# Reviewing a minibinder for a gammaproteobacterial peptidase

The site on this peptidase from Gammaproteobacteria mixes leucines with charged side chains along β-strands, with helices nearby. The chemical problem is to cover the greasy patches without burying a charge that has no partner. All structures here are predictions, and every effect on binding is computed from them rather than measured.

Target sequence: MFKGWRYVYFTALWLAVAGQAAAHDLSHDEALKLHKKGKILSSQTFIDHALERHPKARLLELELEKKHHRYIYEVELLTVHGQVRELKFDASSGELLEDEEDD

Starting binder: MSEAERRRAAARKALRMLRELEEFLERLERRGDPDYDEARRRFSRVLRETAEVVLEVPEDPELLRAWDRATDRFVAFLRAQ

The predicted pose of the binder on its target:
């Protein structure tokens, strides 16, 4: 199984050279402001929706990003079968945009 | 070292990481001005690093409970904001 070795080696080297512009990820303070203004739903809404689609999965990651004119909540889950699922939601409407295996 | 011994050592390490994460989140929640982005990043990193071990030792109830407690603590931290 070579997956872990290649991942660790490239990750360490990549971090040493990283100088790229940050993605459009929003901070927690920005997410709170948007939620208080009624622009997006709560993060708990998307955690609940993701877990409803994948029972017994465990939360791995939660991120809010802005992409063009939309706010996207990304939820990553670890399923009981060892899959990593990535779900993306429109943070304003709650609409599921993507539910894919993250390989 | 045998495969079984290697798995037990990895499980103990993962358990320490998850317990330290839970304690960190508890301390952060008690602060008057918690750094949510640090909490989120640390939570995600620790869960990713321990996931492979949890899948290798599915029958370890202490490890699974630590995973669940860390997740519950992080979700509680989100609600307190």
């Amino acid at each position: 199984m070579f997956k872990g070795w290649r991942y660790v080696y490239f990750t360490a080297l990549w971090l040493a050279v990283a100088g790229q512009a940050a993605a459009h990820d929003l901070s927690h303070d920005e997410a709170l402001k948007l939620h208080k203004k009624g622009k997006i739903l709560s993060s708990q809404t998307f955690i609940d929706h993701a877990l409803e689609r994948h029972p017994k999965a465990r939360l791995l990651e939660l991120e809010l990003e802005k992409k063009h004119h939309r706010y996207i909540y990304e939820v990553e889950l670890l399923t009981v079968h060892g899959q990593v699922r990535e779900l993306k939601f429109d943070a304003s409407s709650g609409e599921l945009l993507e539910d894919e295996e993250d390989d | 070292m045998s495969e079984a011994e290697r798995r037990r050592a990895a499980a103990r390490k993962a358990l320490r990481m998850l317990r330290e994460l839970e304690e960190f989140l508890e301390r952060l929640e008690r602060r008057g001005d918690p750094d949510y982005d640090e909490a989120r990043r640390r939570f995600s990193r620790v869960l990713r690093e321990t996931a492979e071990v949890v899948l290798e030792v599915p029958e370890d109830p202490e490890l699974l409970r630590a995973w669940d407690r860390a997740t519950d603590r992080f979700v509680a931290f989100l609600r307190a904001q």

The starting design, a helical minibinder of 81 residues, has no reliable predicted pose. Each mutant is built on the best design so far and compared with it.

## L47F

L47, in the binder's second helix, has no dependable contacts to begin with. Replacing it with phenylalanine brings a possible loss of predicted affinity. The pose remains uncertain, so contacts cannot explain the result. Leucine stays.

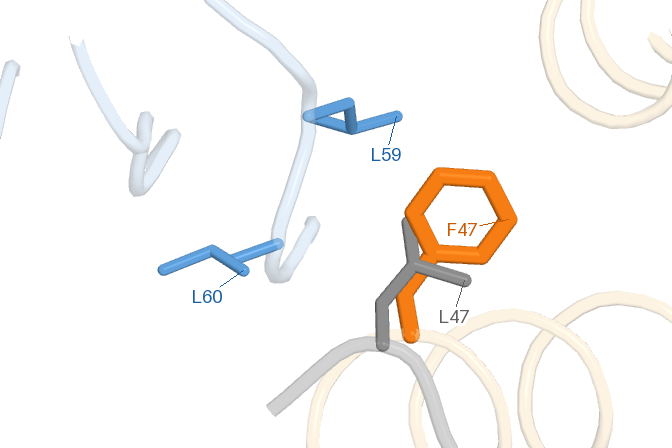
L47F near target L59 and L60, with the old side chain gray, the new one orange and target residues blue. Each close-up shows one of several predicted models, with close polar atoms joined by dashes; some don't hold up in repeat predictions, and the text doesn't count them.

## Q81H

Q81 is the binder's last residue, in a loop, and also has no assignable partner. Changing it to histidine is predicted to enhance binding. A pose now emerges in which H81 grazes target H28 and L32. The ring may help settle the tail, though so light a touch is a thin explanation. Q81H is carried forward.

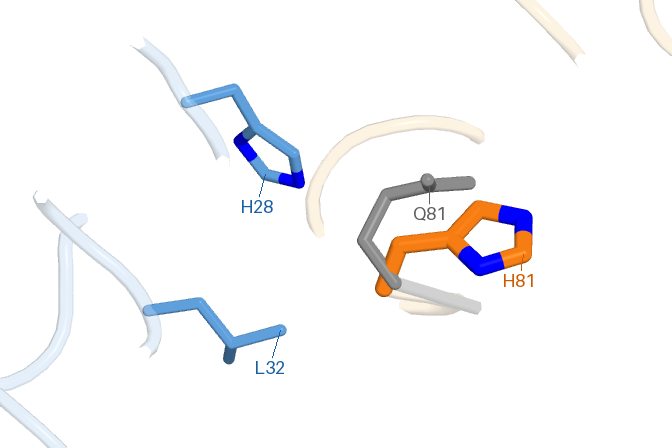
Q81H beside target H28 and L32.

## R40L/S44V

In the binder's second helix, R40 forms a salt bridge with target E63, while S44 hydrogen-bonds to the backbone of target L60 and rests against E61. Carrying R40L/S44V, the modelled complex appears far less stable than the best design so far. It has no dependable pose. Neither new side chain can make those polar bonds, but this mutant cannot apportion the blame. Both mutations are dropped.

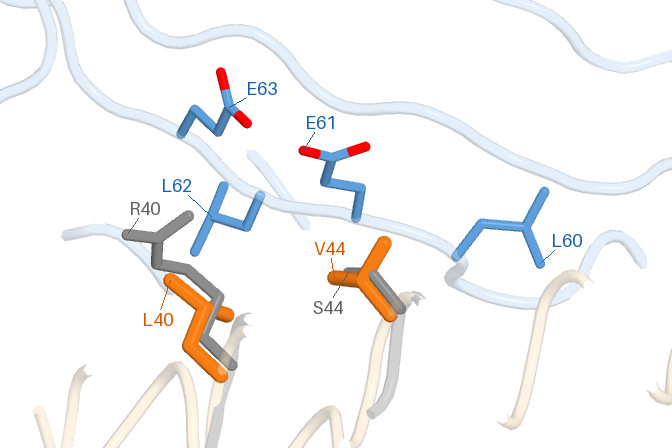
R40L/S44V laid onto the earlier pose, with target L60, E61, L62 and E63.

## E52A

Binder E52, further along the same helix, lies against target W5. E52A makes for an essentially unchanged binder in the prediction. Alanine keeps no steady contact, which suggests that the touch on W5 contributes little. The mutation is not kept.

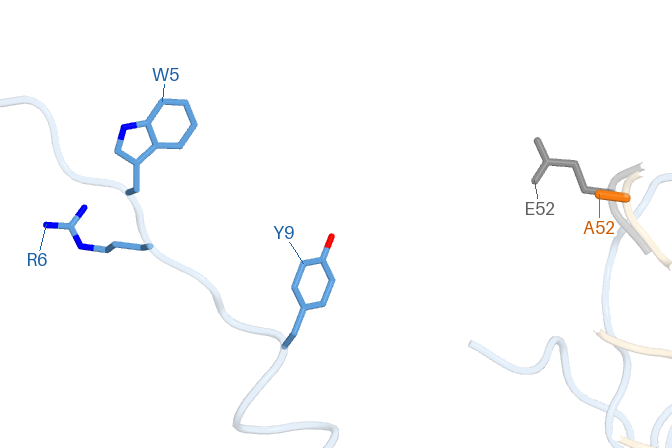
E52A with target W5, R6 and Y9.

## R48G

R48, in the binder's second helix, forms salt bridges with target E61 and E76. Glycine here signals a possible loss of predicted affinity. The pose becomes uncertain. Removing the charge probably leaves the glutamates without a partner, and glycine may also loosen the helix. Arginine stays.

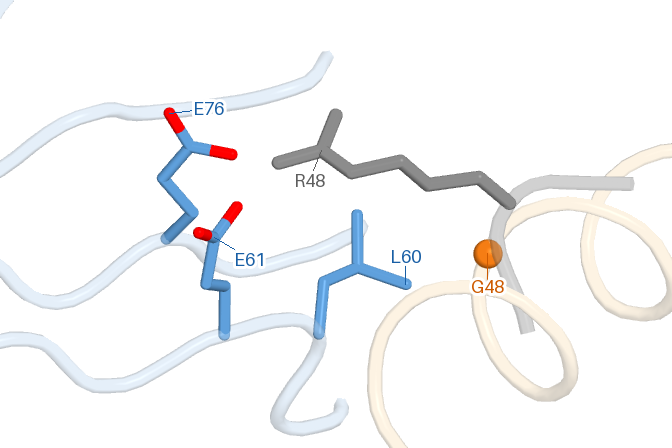
R48G laid onto the earlier pose, with target L60, E61 and E76.

## R48Q

The same arginine, bridging target E61 and E76, now becomes glutamine. What follows is a large predicted impairment of binding. Again no reliable pose forms. Glutamine is polar and suits a helix, so the missing positive charge is the likeliest problem shared with glycine; the contacts do not say why glutamine fares worse. It is discarded.

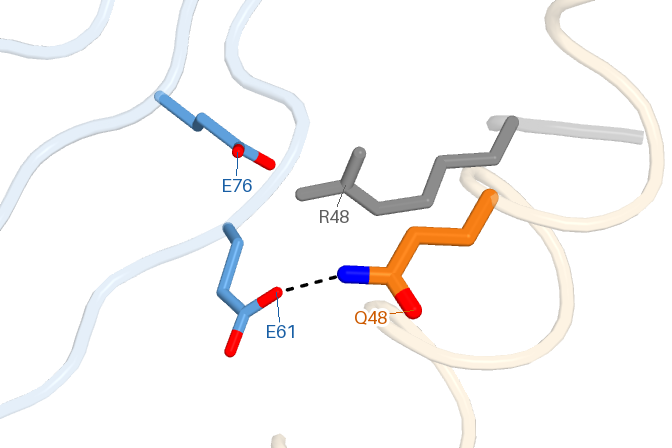
R48Q with target E61 and E76.

## A51E

Binder A51, in the second helix, only brushes target L78. With A51E, the modelled complex appears less stable than the best design so far. Its pose is unresolved, but a larger, charged side chain is plausibly a poor neighbour for that leucine. Alanine stays.

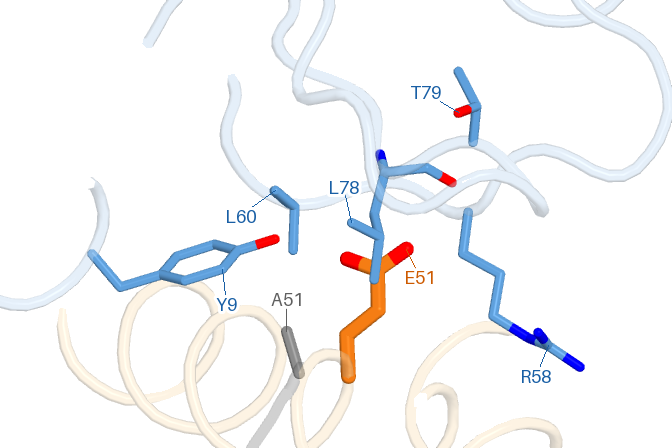
A51E laid onto the earlier pose, with target residues including R58, L60 and L78.

## W67E/H81N

W67, in the binder's third helix, covers target R58, L60 and L78, and the terminal H81 lightly touches target H28 and L32. W67E/H81N makes for a far worse predicted binder. No trustworthy pose remains. Putting a carboxylate against leucines could be costly, but so could losing the histidine, and the effects are not separated. Neither mutation is kept.

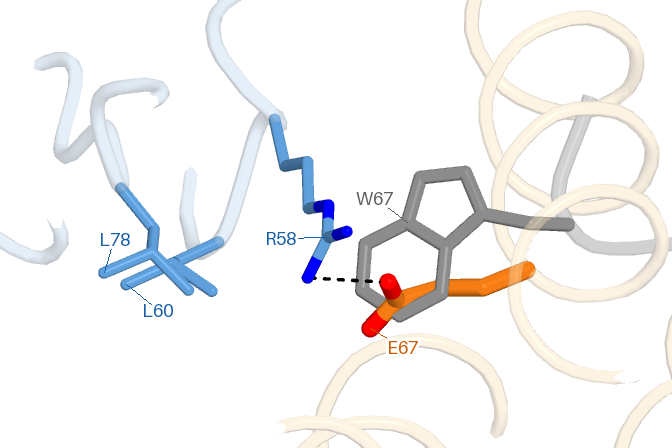
W67E with target R58, L60 and L78.

## D37L/A51G

In the second helix, binder D37 sits against target S27 and H28 and hydrogen-bonds to the H28 backbone, while A51 skims target L78. The pair of mutations raises a flag for a large loss of predicted affinity. The model no longer settles on a pose. Leucine cannot accept the hydrogen bond and glycine may weaken the helix; either or both could be responsible. Both are dropped.

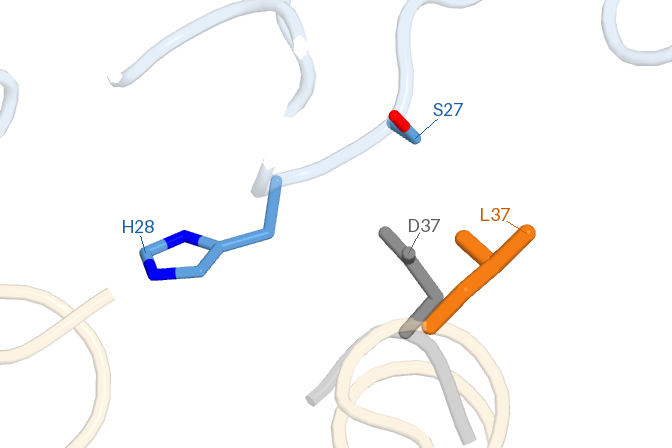
D37L laid onto the earlier pose, with target S27 and H28.

## S44V

Here valine alone replaces binder S44, which bonds to the backbone of target L60 and contacts E61. Binding is predicted to be severely impaired. The pose is lost, probably because valine has no hydroxyl and its branching crowds the strand. S44V alone could account for the R40L/S44V result, leaving the effect of R40L unknown. Serine stays.

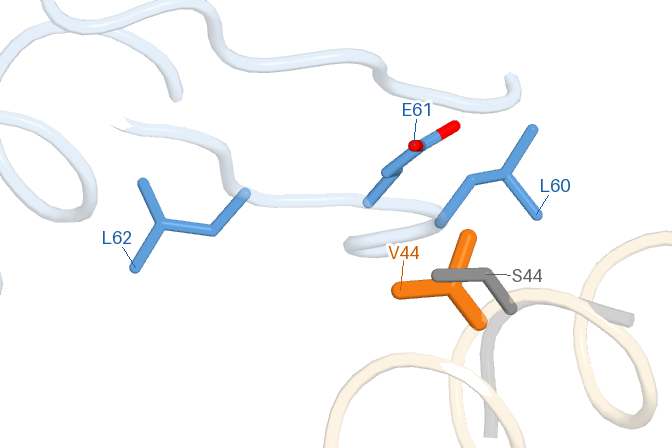
S44V laid onto the earlier pose, with target L60, E61 and L62.

## T71S

T71, in the binder's third helix, has no steady target contact. Carrying T71S, the modelled complex appears far more stable than the best design so far.

S71 hydrogen-bonds to target R58, and the pose shifts. Binder R40 gains a salt bridge with target E61 and a hydrogen bond to the L62 backbone. Binder S44 trades packing on E61 for a hydrogen bond to it, and binder F43 leaves target L59. Since threonine also has a hydroxyl, shedding the methyl group may be what lets the helices reseat. T71S is carried forward.

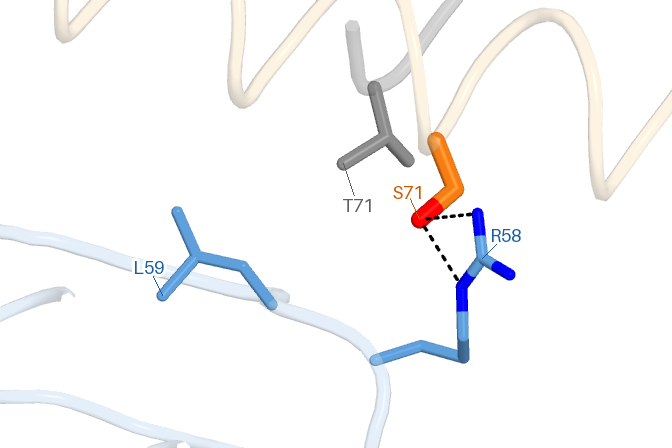
T71S with target R58 and L59.

## R48K/D68A

In the shifted pose, binder R48 pairs with target E76. D68, in the third helix, holds target R58 through a salt bridge and a backbone hydrogen bond. R48K/D68A makes for a better predicted binder.

K48 bridges both target E61 and E76 and lies against L60 and E61, while A68 only grazes R58. Binder R40 loses its bridge to E61, and S44 returns from bonding with that glutamate to packing against it. Lysine preserves the charge that glycine and glutamine lacked and may fit better, but neither mutation can be credited alone. Both are carried forward.

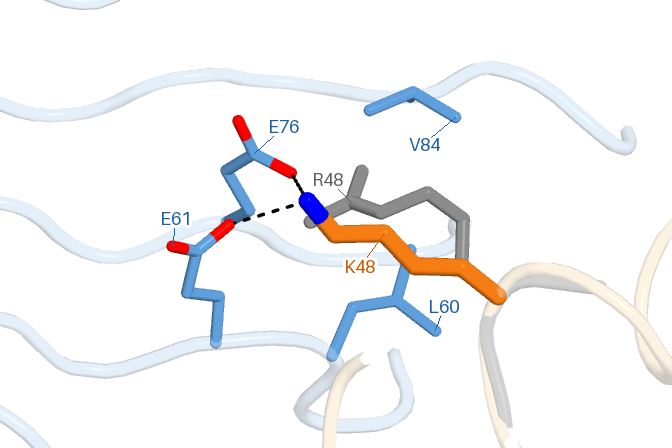
R48K with target L60, E61, E76 and V84.

## F74S

F74, in the binder's third helix, spans target L59, L60 and E61. Serine here brings a possible loss of predicted affinity. S74 makes no lasting contact, and binder L78 comes off target L59. Binder A68 and S71 settle against target R58, and S71 bonds to the L59 backbone, but these gains apparently cannot replace the ring's coverage. Phenylalanine stays.

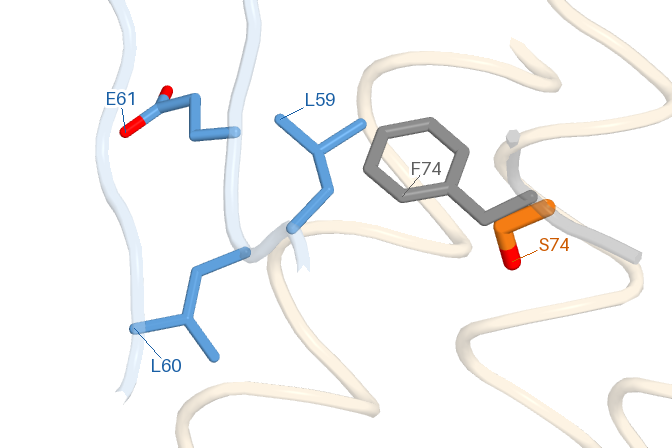
F74S with target L59, L60 and E61.

## L64R

Binder L64, in the third helix, makes no regular contact with the target. Changing it to arginine has no net predicted effect on binding. R64 finds no partner either, probably because it lies outside the interface, although binder K48 stops packing on target E61. The mutation is not kept.

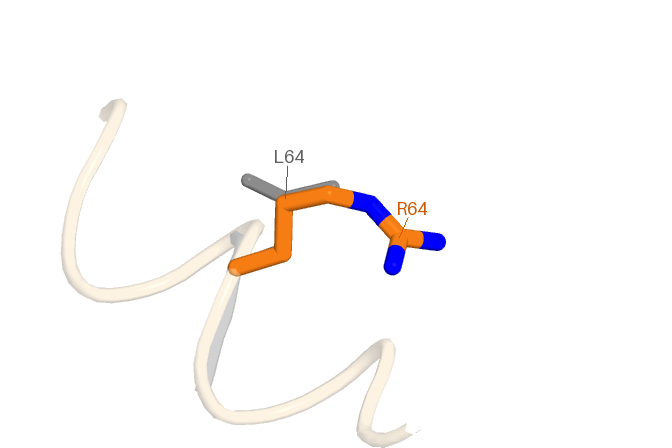
L64R with the old binder laid onto the new pose and no target residue close enough to be drawn.

## W67L

Binder W67 still lies across target R58, L60 and L78. With leucine in its place, the modelled complex appears about as stable as the best design so far.

L67 only brushes target L60 and L78, and binder L78 leaves target L59. However, binder L47 and A51 close onto target L60, and binder L55 onto target L78. Nonpolar neighbours seem to compensate, so tryptophan looks replaceable, though it is retained.

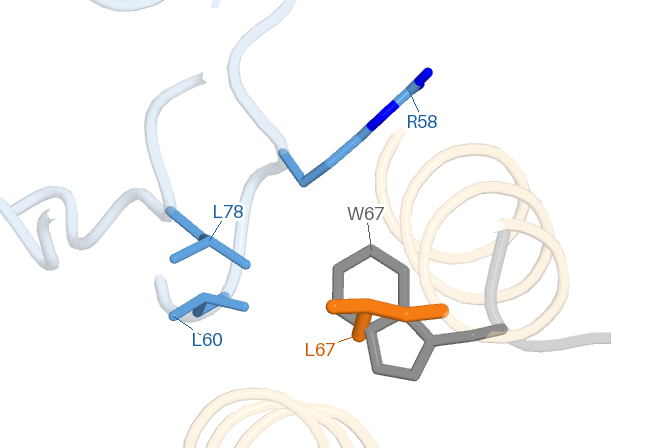
W67L with target R58, L60 and L78.

## V75Y

V75, in the binder's third helix, rests on target L59. V75Y makes for a binder of about the same predicted strength. Tyrosine reaches target I47 and L51 as well as L59. Binder L78 and R79 gain hydrogen bonds with target Q44, but binder L78 loses its packing on L59. The changes may simply cancel, and valine stays.

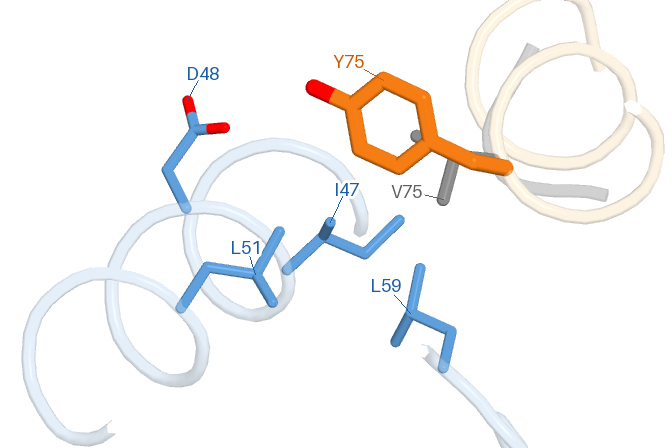
V75Y with target I47, D48, L51 and L59.

## S44I

Isoleucine now replaces binder S44, which bonds to the backbone of target L60 and leans on E61. The flag here is for a large loss of predicted affinity.

I44 still touches E61, but the backbone bond is gone and the pose shifts. Binder Y36 and D37 lose their hold around target S27 and H28, and D37 approaches the like-charged target D29. New packing by binder R40 on target H28 and binder L55 on target L78 does not make up for this. As with valine, a branched, nonpolar side chain seems ill-suited to this strand. Serine stays.

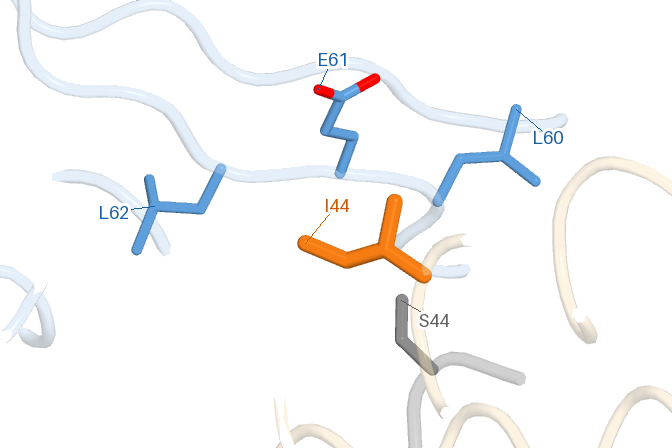
S44I with target L60, E61 and L62.

## The resulting design

The best design overall carries R48K/D68A/T71S/Q81H. It has a confidently modelled interface and is predicted to bind far better than the start.

Final binder: MSEAERRRAAARKALRMLRELEEFLERLERRGDPDYDEARRRFSRVLKETAEVVLEVPEDPELLRAWARASDRFVAFLRAH

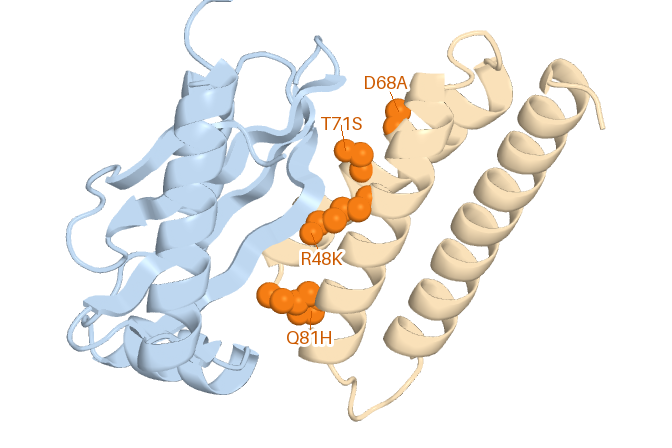
The whole final complex, with the target pale blue, the binder pale orange and side chains that differ from the start as orange spheres.

## What this target wants

The predictions favor a binder whose second helix supplies polar partners for the target strand around L60. Position 44 wants a small hydrogen-bonding side chain, serine, and position 48 a positive charge for target E61 and E76. Binder R40 bonds to the target L62 backbone and D37 to the H28 backbone, though neither is tested alone.

From the third helix, the models favor nonpolar cover for the target's leucines: phenylalanine at 74, tryptophan or leucine at 67, and valine or tyrosine at 75, supported by binder L78. Binder D72 and R79 pair with target R58 and D48, respectively. Serine is strongly preferred to threonine at 71, although its bond to R58 is not among the final contacts, and histidine to glutamine at 81, beside target H28.

The predictions argue against branched nonpolar residues at binder position 44, neutral ones at 48, phenylalanine at 47, glutamate at 51 and serine at 74. The changes tried at 52 and 64 make little computed difference.